# Designing a minibinder against an archaeal ArnR1-like protein

The target is an ArnR1-like winged helix-turn-helix domain-containing protein from Archaea.

Target sequence: MRIISDILSVILDEGETNKTTLLHRANLDSRLLNKYLSRLCNAGLIEVENRKGKMSVRITDKGTRFIVLYKELRQMVNGKVEAVKDSTNKARKNI

Starting minibinder, 64 residues: MREEEEEEDDDDDEDERELEEIAAEARRLIRKYAPKAKNNPDALAKYRLLVAFLRLLASVRRAA

Predicted starting complex, target first:
Amino acid sequence: MRIISDILSVILDEGETNKTTLLHRANLDSRLLNKYLSRLCNAGLIEVENRKGKMSVRITDKGTRFIVLYKELRQMVNGKVEAVKDSTNKARKNI
Amino acid sequence: MREEEEEEDDDDDEDERELEEIAAEARRLIRKYAPKAKNNPDALAKYRLLVAFLRLLASVRRAA
Repeated sequence: MRIISDILSVILDEGETNKTTLLHRANLDSRLLNKYLSRLCNAGLIEVENRKGKMSVRITDKGTRFIVLYKELRQMVNGKVEAVKDSTNKARKNI
Repeated sequence: MREEEEEEDDDDDEDERELEEIAAEARRLIRKYAPKAKNNPDALAKYRLLVAFLRLLASVRRAA
């Protein structure tokens, strides 16, 4: 769960990102990152787009809700921190 | 026998165990807040968030 949370948090913070940024920011190797990107895409939490051989990764409304709710749960368990901002191009008004 | 490739399978198993653990924690919190939800708006909000999270988590687990 930590890996999924780290990946989604990086994508949310960057808005739209690429594999190189994710490898660096999430501190993952390429094989492991590819596995999680495939899982997250299949679950509908992210969208992966290949444009002219360049991979672009974006978070979906479902993915944003997932990471926000996860952080809220952690807040209930151990501490109080503000919820993660969900300021993607798909504002909360459509959730 | 060399089973160096089993390390990837070990990572998958650990990830599934972590997902199960957080699901169990969410269920415990639902049991904690559900009785309070009738009289406490904060408890109701927490209850609703936990239910929504479990639905999303189940979707993630099924896709894995």

All structures and binding effects here are computed predictions that still need testing by experiment.

Design 1. With D15->I in its first helix, the binder is predicted to bind the target far better than the starting design. The aspartate forms a salt bridge with target R39 and hydrogen bonds to Y36 and the backbone of M1. Isoleucine instead rests against target K35, Y36 and R39. Lysine and arginine have long hydrocarbon stems, so this charged patch plausibly offers a good seat for a nonpolar side chain. This design becomes the template, the best so far, on which further changes are made.

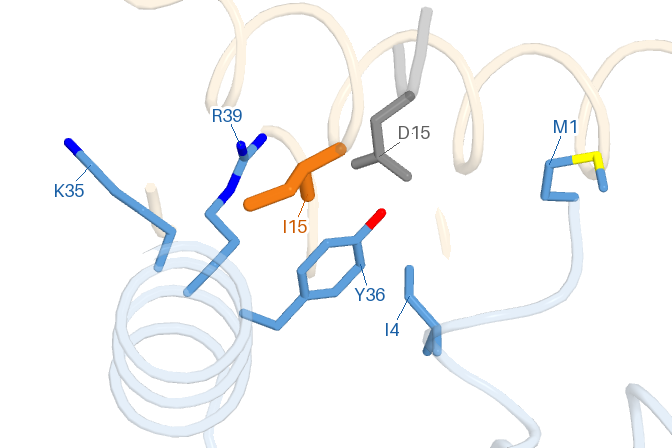
D15->I beside target M1, I4, K35, Y36 and R39, with the old side chain gray, the new one orange and target residues blue. Here and below, any dashes link polar atoms that lie close in one sampled model; a bond that most other predictions lack is treated as absent in the text.

Design 2. For the variant combining D11->L and L29->E in the first helix with L49->R and S59->M in the second, predicted binding improves. Binder L11 gives up a salt bridge to target R31 but lies against R31, L32 and K35. Binder R49 keeps contact with target L69 and adds a salt bridge to E72. Binder E29 meets target M76 and V77 rather than L73 and M76, while binder M59 replaces a hydrogen bond to target K62 with packing. The gain cannot be assigned to any one change, and all four enter the template.

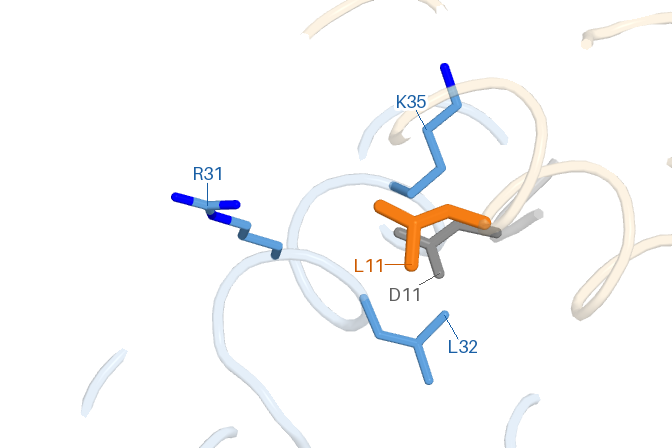
D11->L with target R31, L32 and K35.

Design 3. Were the binder to take on L19->Y, the expected result would be weaker binding. This first-helix leucine touches target R39, whereas tyrosine touches target I4, and binder V60 also loses its hold on R39. The larger ring may disturb the fit around that arginine. The template keeps L19.

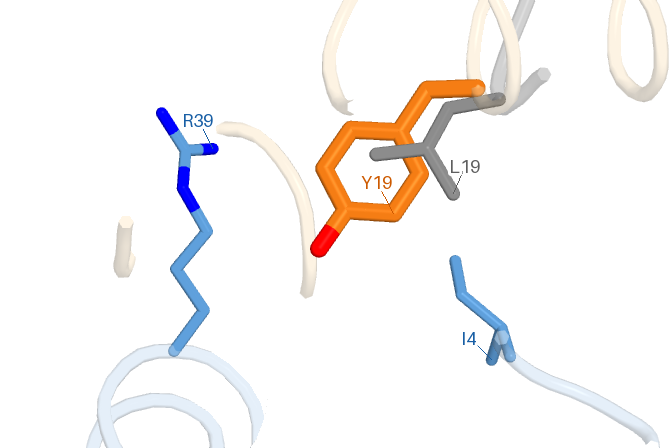
L19->Y with target I4 and R39.

Design 4. The changes are I15->M, E18->K, E21->Y and Y33->W, and the computed verdict is strongly destabilizing for binding. In the template, binder E18 hydrogen bonds to target Y36 and the backbone of I3 and I4. Lysine cannot accept such bonds and only grazes the site. Binder position 21 loses its salt bridge to target R2, position 15 loses target L32, and position 33 scarcely reaches target M76. The lost glutamate interactions are plausible causes, though none is tested alone. The template stands.

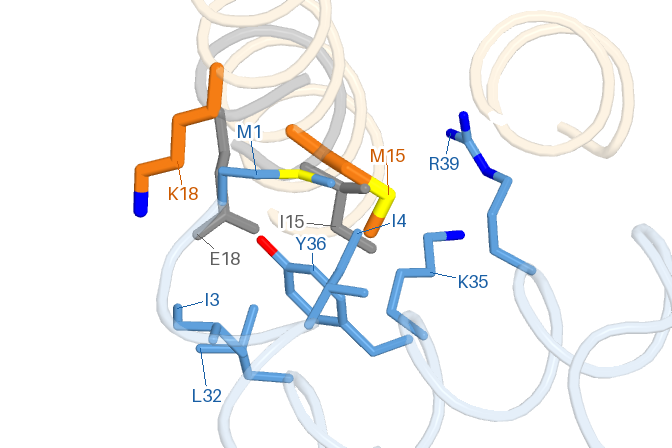
I15->M and E18->K with target I3, I4, L32, K35, Y36 and R39.

Design 5. With D12->S, L19->M, E21->F and L56->Q, the design is modelled as a far worse binder than the template. Salt bridges vanish from binder D12 to target K35 and R39, and from binder E21 to target R2. Position 56 leaves target K62, R65 and F66 for L69, and position 19 moves from target R39 to F66. The whole binder settles differently, which obscures each change's role. None is kept.

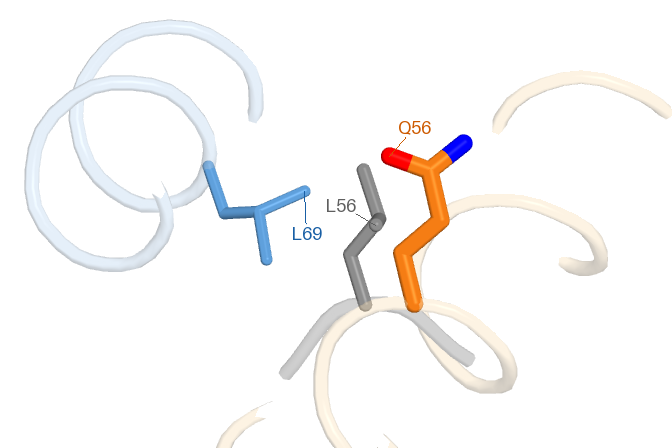
L56->Q near target L69, with the old binder superimposed on the new pose.

Design 6. For the E14->I variant, predicted binding stays about the same. Both side chains lie against target L32 from the first helix, suggesting that the glutamate's carbon stem already supplies what this contact needs. The template retains E14.

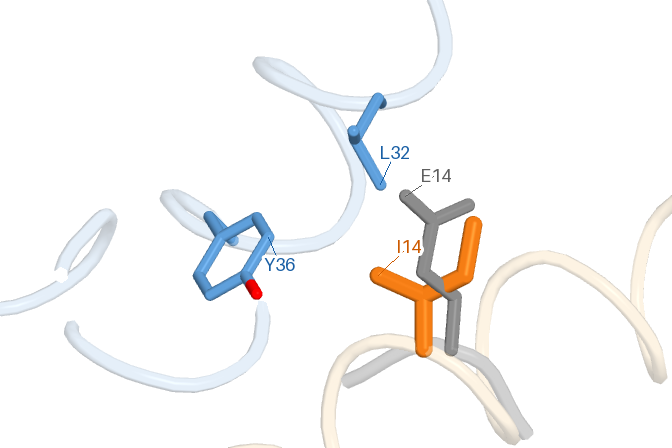
E14->I with target L32 and Y36.

Design 7. Were the template to adopt E25->M, it would be predicted to lose binding strength. This first-helix glutamate pairs with target R2 and R74. Methionine packs against target L73, R74 and V77 instead, and binder E21 and I22 also lose contact with target R2. The added nonpolar contact apparently does not repay the lost charge pairing, so E25 stays.

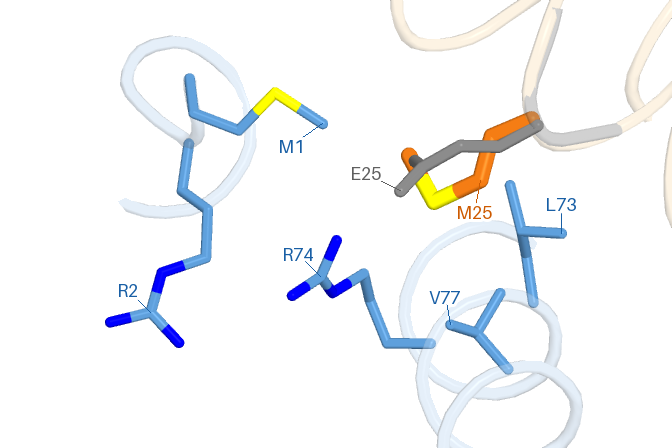
E25->M with target R2, L73, R74 and V77.

Design 8. Here the changes are L11->V, E18->D, E29->R and A64->V, and the prediction is a large loss of binding. The smaller binder V11 no longer reaches target R31. Binder D18 keeps its charge but loses the hydrogen bonds to target I3, I4 and Y36. Position 29 still meets target M76 and V77, and position 64 gains a backbone hydrogen bond with target N42. Aspartate is one carbon shorter than glutamate, so reach may matter at position 18, although the other changes could contribute. The template is unchanged.

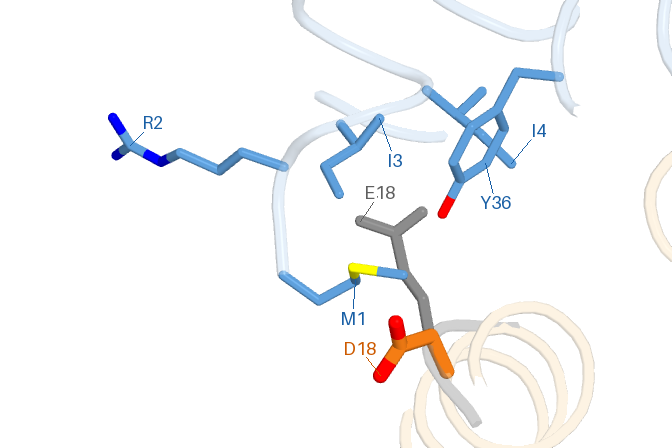
E18->D with target M1, R2, I3, I4 and Y36.

Design 9. Carrying E7->Y, E25->W, R28->E and R49->N, the variant is predicted to be a much poorer binder than the template. Binder Y7 still touches target R31, and binder W25 lies against target Y70, L73 and R74, but the salt bridges at both positions are gone. Binder N49 keeps target L69 while losing the bridge to E72. Changing binder R28 removes a positive charge near target K80, but any relief seems outweighed by the losses. These changes are set aside.

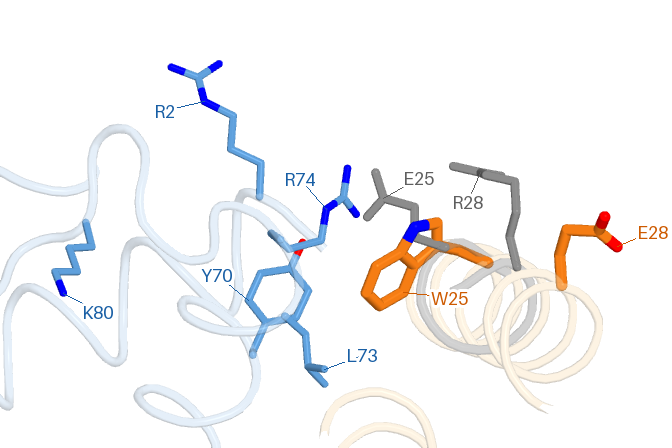
E25->W and R28->E with target R2, Y70, L73, R74 and K80.

Design 10. For the second-helix changes K46->E, L50->Y, F53->L and L56->S, computed binding deteriorates. Binder positions 46 and 50 both lose target M76, with the new tyrosine meeting target L69 and L73. Binder L53 keeps the phenylalanine's partners, target F66, L69, Y70 and L73, while binder S56 keeps target F66 but trades K62 and R65 for L45. Smaller side chains may fill this largely nonpolar surface less well, but the binder also shifts, leaving the cause uncertain. The template stays.

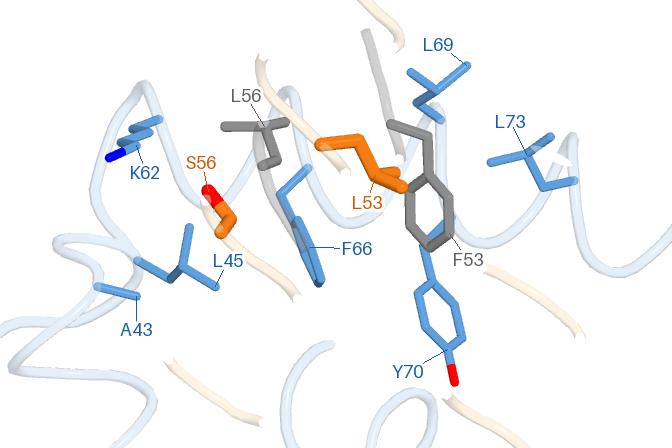
F53->L and L56->S with target L45, K62, F66, L69, Y70 and L73.

Design 11. Were the binder to take on A64->Q, essentially no change in binding would be expected. The terminal alanine only brushes target R39, while glutamine gains a backbone hydrogen bond with target N42. Such a bond at a chain end may be worth little in competition with water. The template keeps A64.

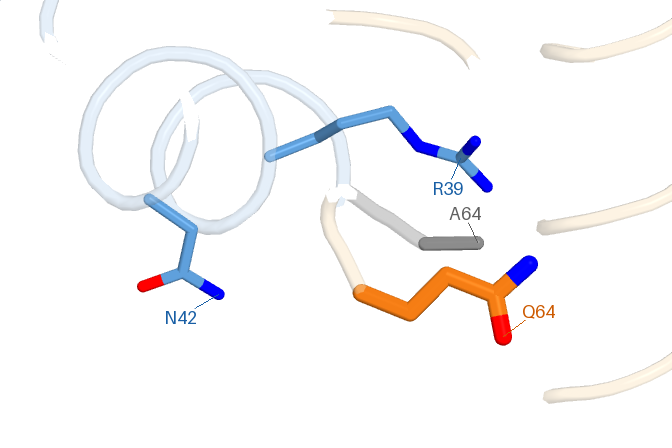
A64->Q with target R39 and N42.

Design 12. The change is E8->D, and the modelled effect on binding is roughly neutral. Either acid forms a salt bridge from the first helix to target K35, perhaps because the flexible lysine can accommodate a shorter partner. E8 remains in the template.

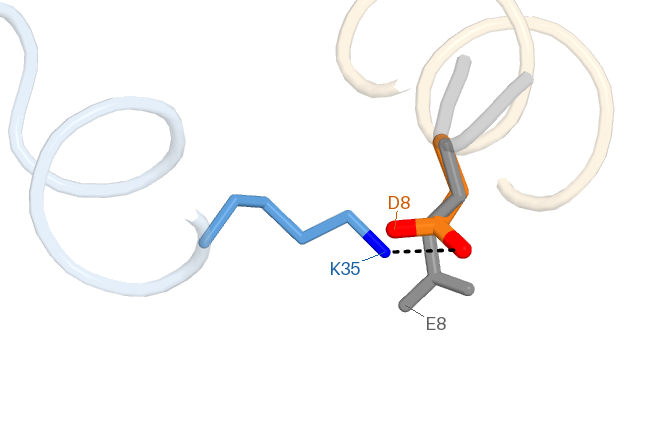
E8->D with target K35.

Design 13. With E7->N, the design is predicted to bind about as well as the template. The glutamate packs and pairs with target R31, which asparagine hardly touches. This salt bridge near the start of the helix may be dispensable, or a new one between binder E16 and target R39 may compensate. The change is not carried forward.

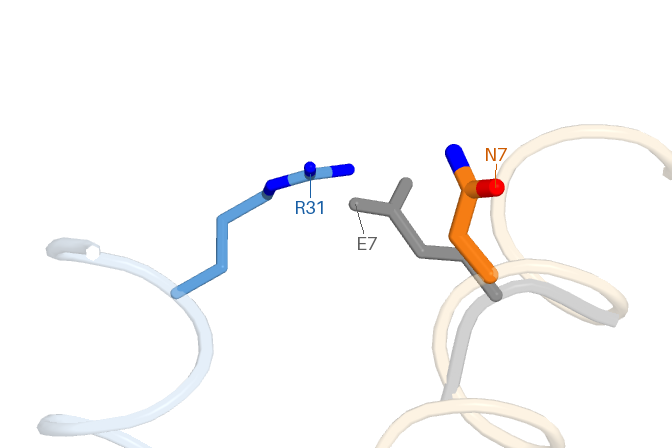
E7->N with target R31.

Design 14. For the R49->F variant, predicted binding deteriorates sharply. Arginine lies along target L69 and pairs with E72. Phenylalanine touches target E72 and M76 but offers the acid no countercharge, and more distant salt bridges to target K35 and R2 disappear too. Along with designs 2 and 9, this suggests that position 49 benefits from a long, positively charged side chain. The template keeps R49.

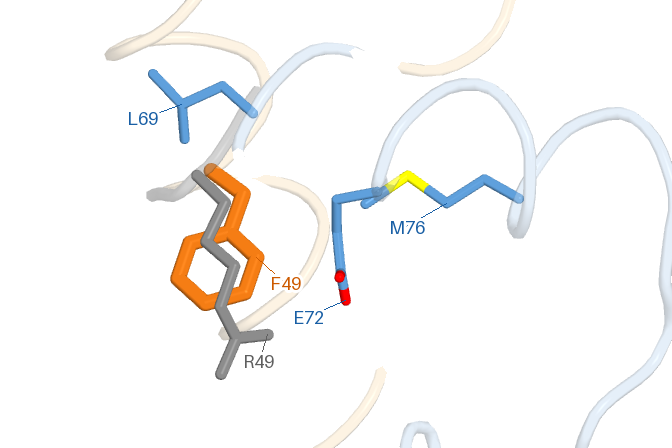
R49->F with target L69, E72 and M76.

Design 15. Were L56->K introduced, the computed result would be a large loss of binding. Leucine nestles against target K62, R65 and F66. Lysine touches target F66 and L69 but brings its positive charge close to R65. Repulsion probably compounds the loss of nonpolar packing, and the latter would also fit the glutamine and serine variants at this position. L56 stays.

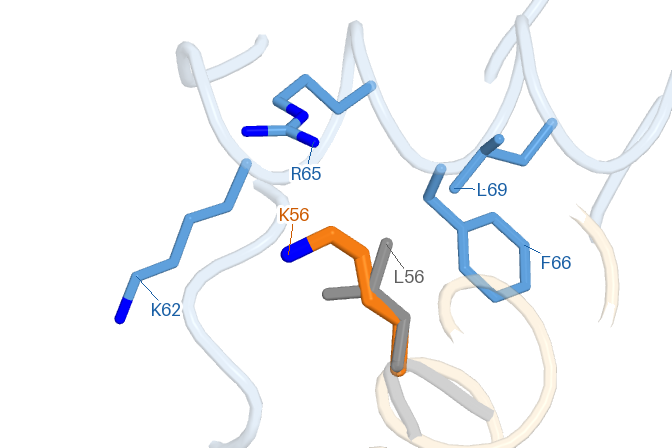
L56->K with target K62, R65, F66 and L69.

Design 16. The change is R61->K, near the end of the second helix, and it is predicted to destabilize binding. Binder R61 makes a backbone hydrogen bond with target R39. With lysine, that bond and the one from neighboring binder V60 are lost. The contacts do not explain why a similar side chain should disrupt backbone bonding. The template keeps R61.

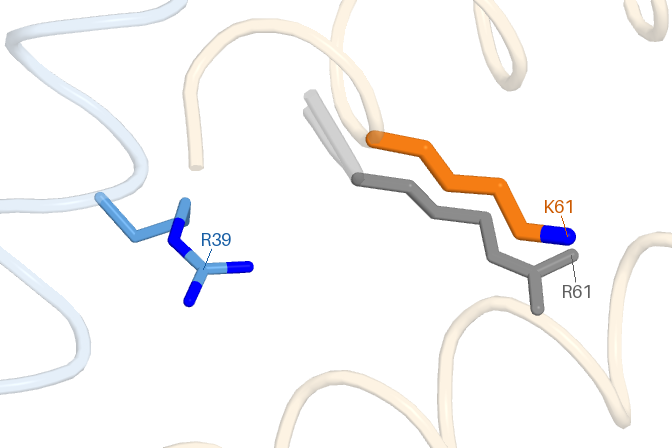
R61->K with target R39.

The best design overall is design 2, which carries D11->L, D15->I, L29->E, L49->R and S59->M. It is predicted to bind far better than the start, and its interface is modelled with confidence.

Final sequence: MREEEEEEDDLDDEIERELEEIAAEARREIRKYAPKAKNNPDALAKYRRLVAFLRLLAMVRRAA

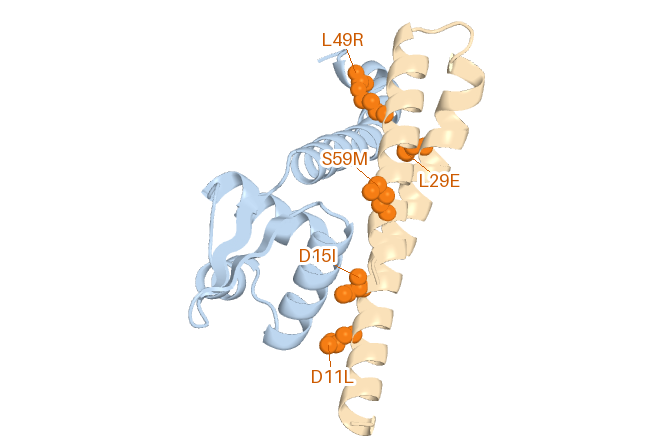
The final complex, with the target pale blue, the binder pale orange and side chains that differ from the start as orange spheres.

The predictions favor nonpolar side chains on the target's hydrophobic residues and the stems of nearby basic ones. The clearest cases are binder I15, against target L32, K35, Y36 and R39, and binder L56, against target K62, R65 and F66. Binder L11 and F53 fit this pattern, though neither is tested alone.

They also favor specific polar partners: binder E25 for target R2 and R74, and binder R49 for target E72. Combined changes suggest that binder E18 needs glutamate's reach to bond with target Y36 and the backbone of I3 and I4. Around target R39, the binder does better with leucine than tyrosine at 19, and with arginine than lysine at 61.

Binder positions 7, 8, 14 and 64 tolerate the single changes tried. The predictions argue against a positive charge at 56 and against trading the charge pairs at 25 and 49 for hydrophobic contact.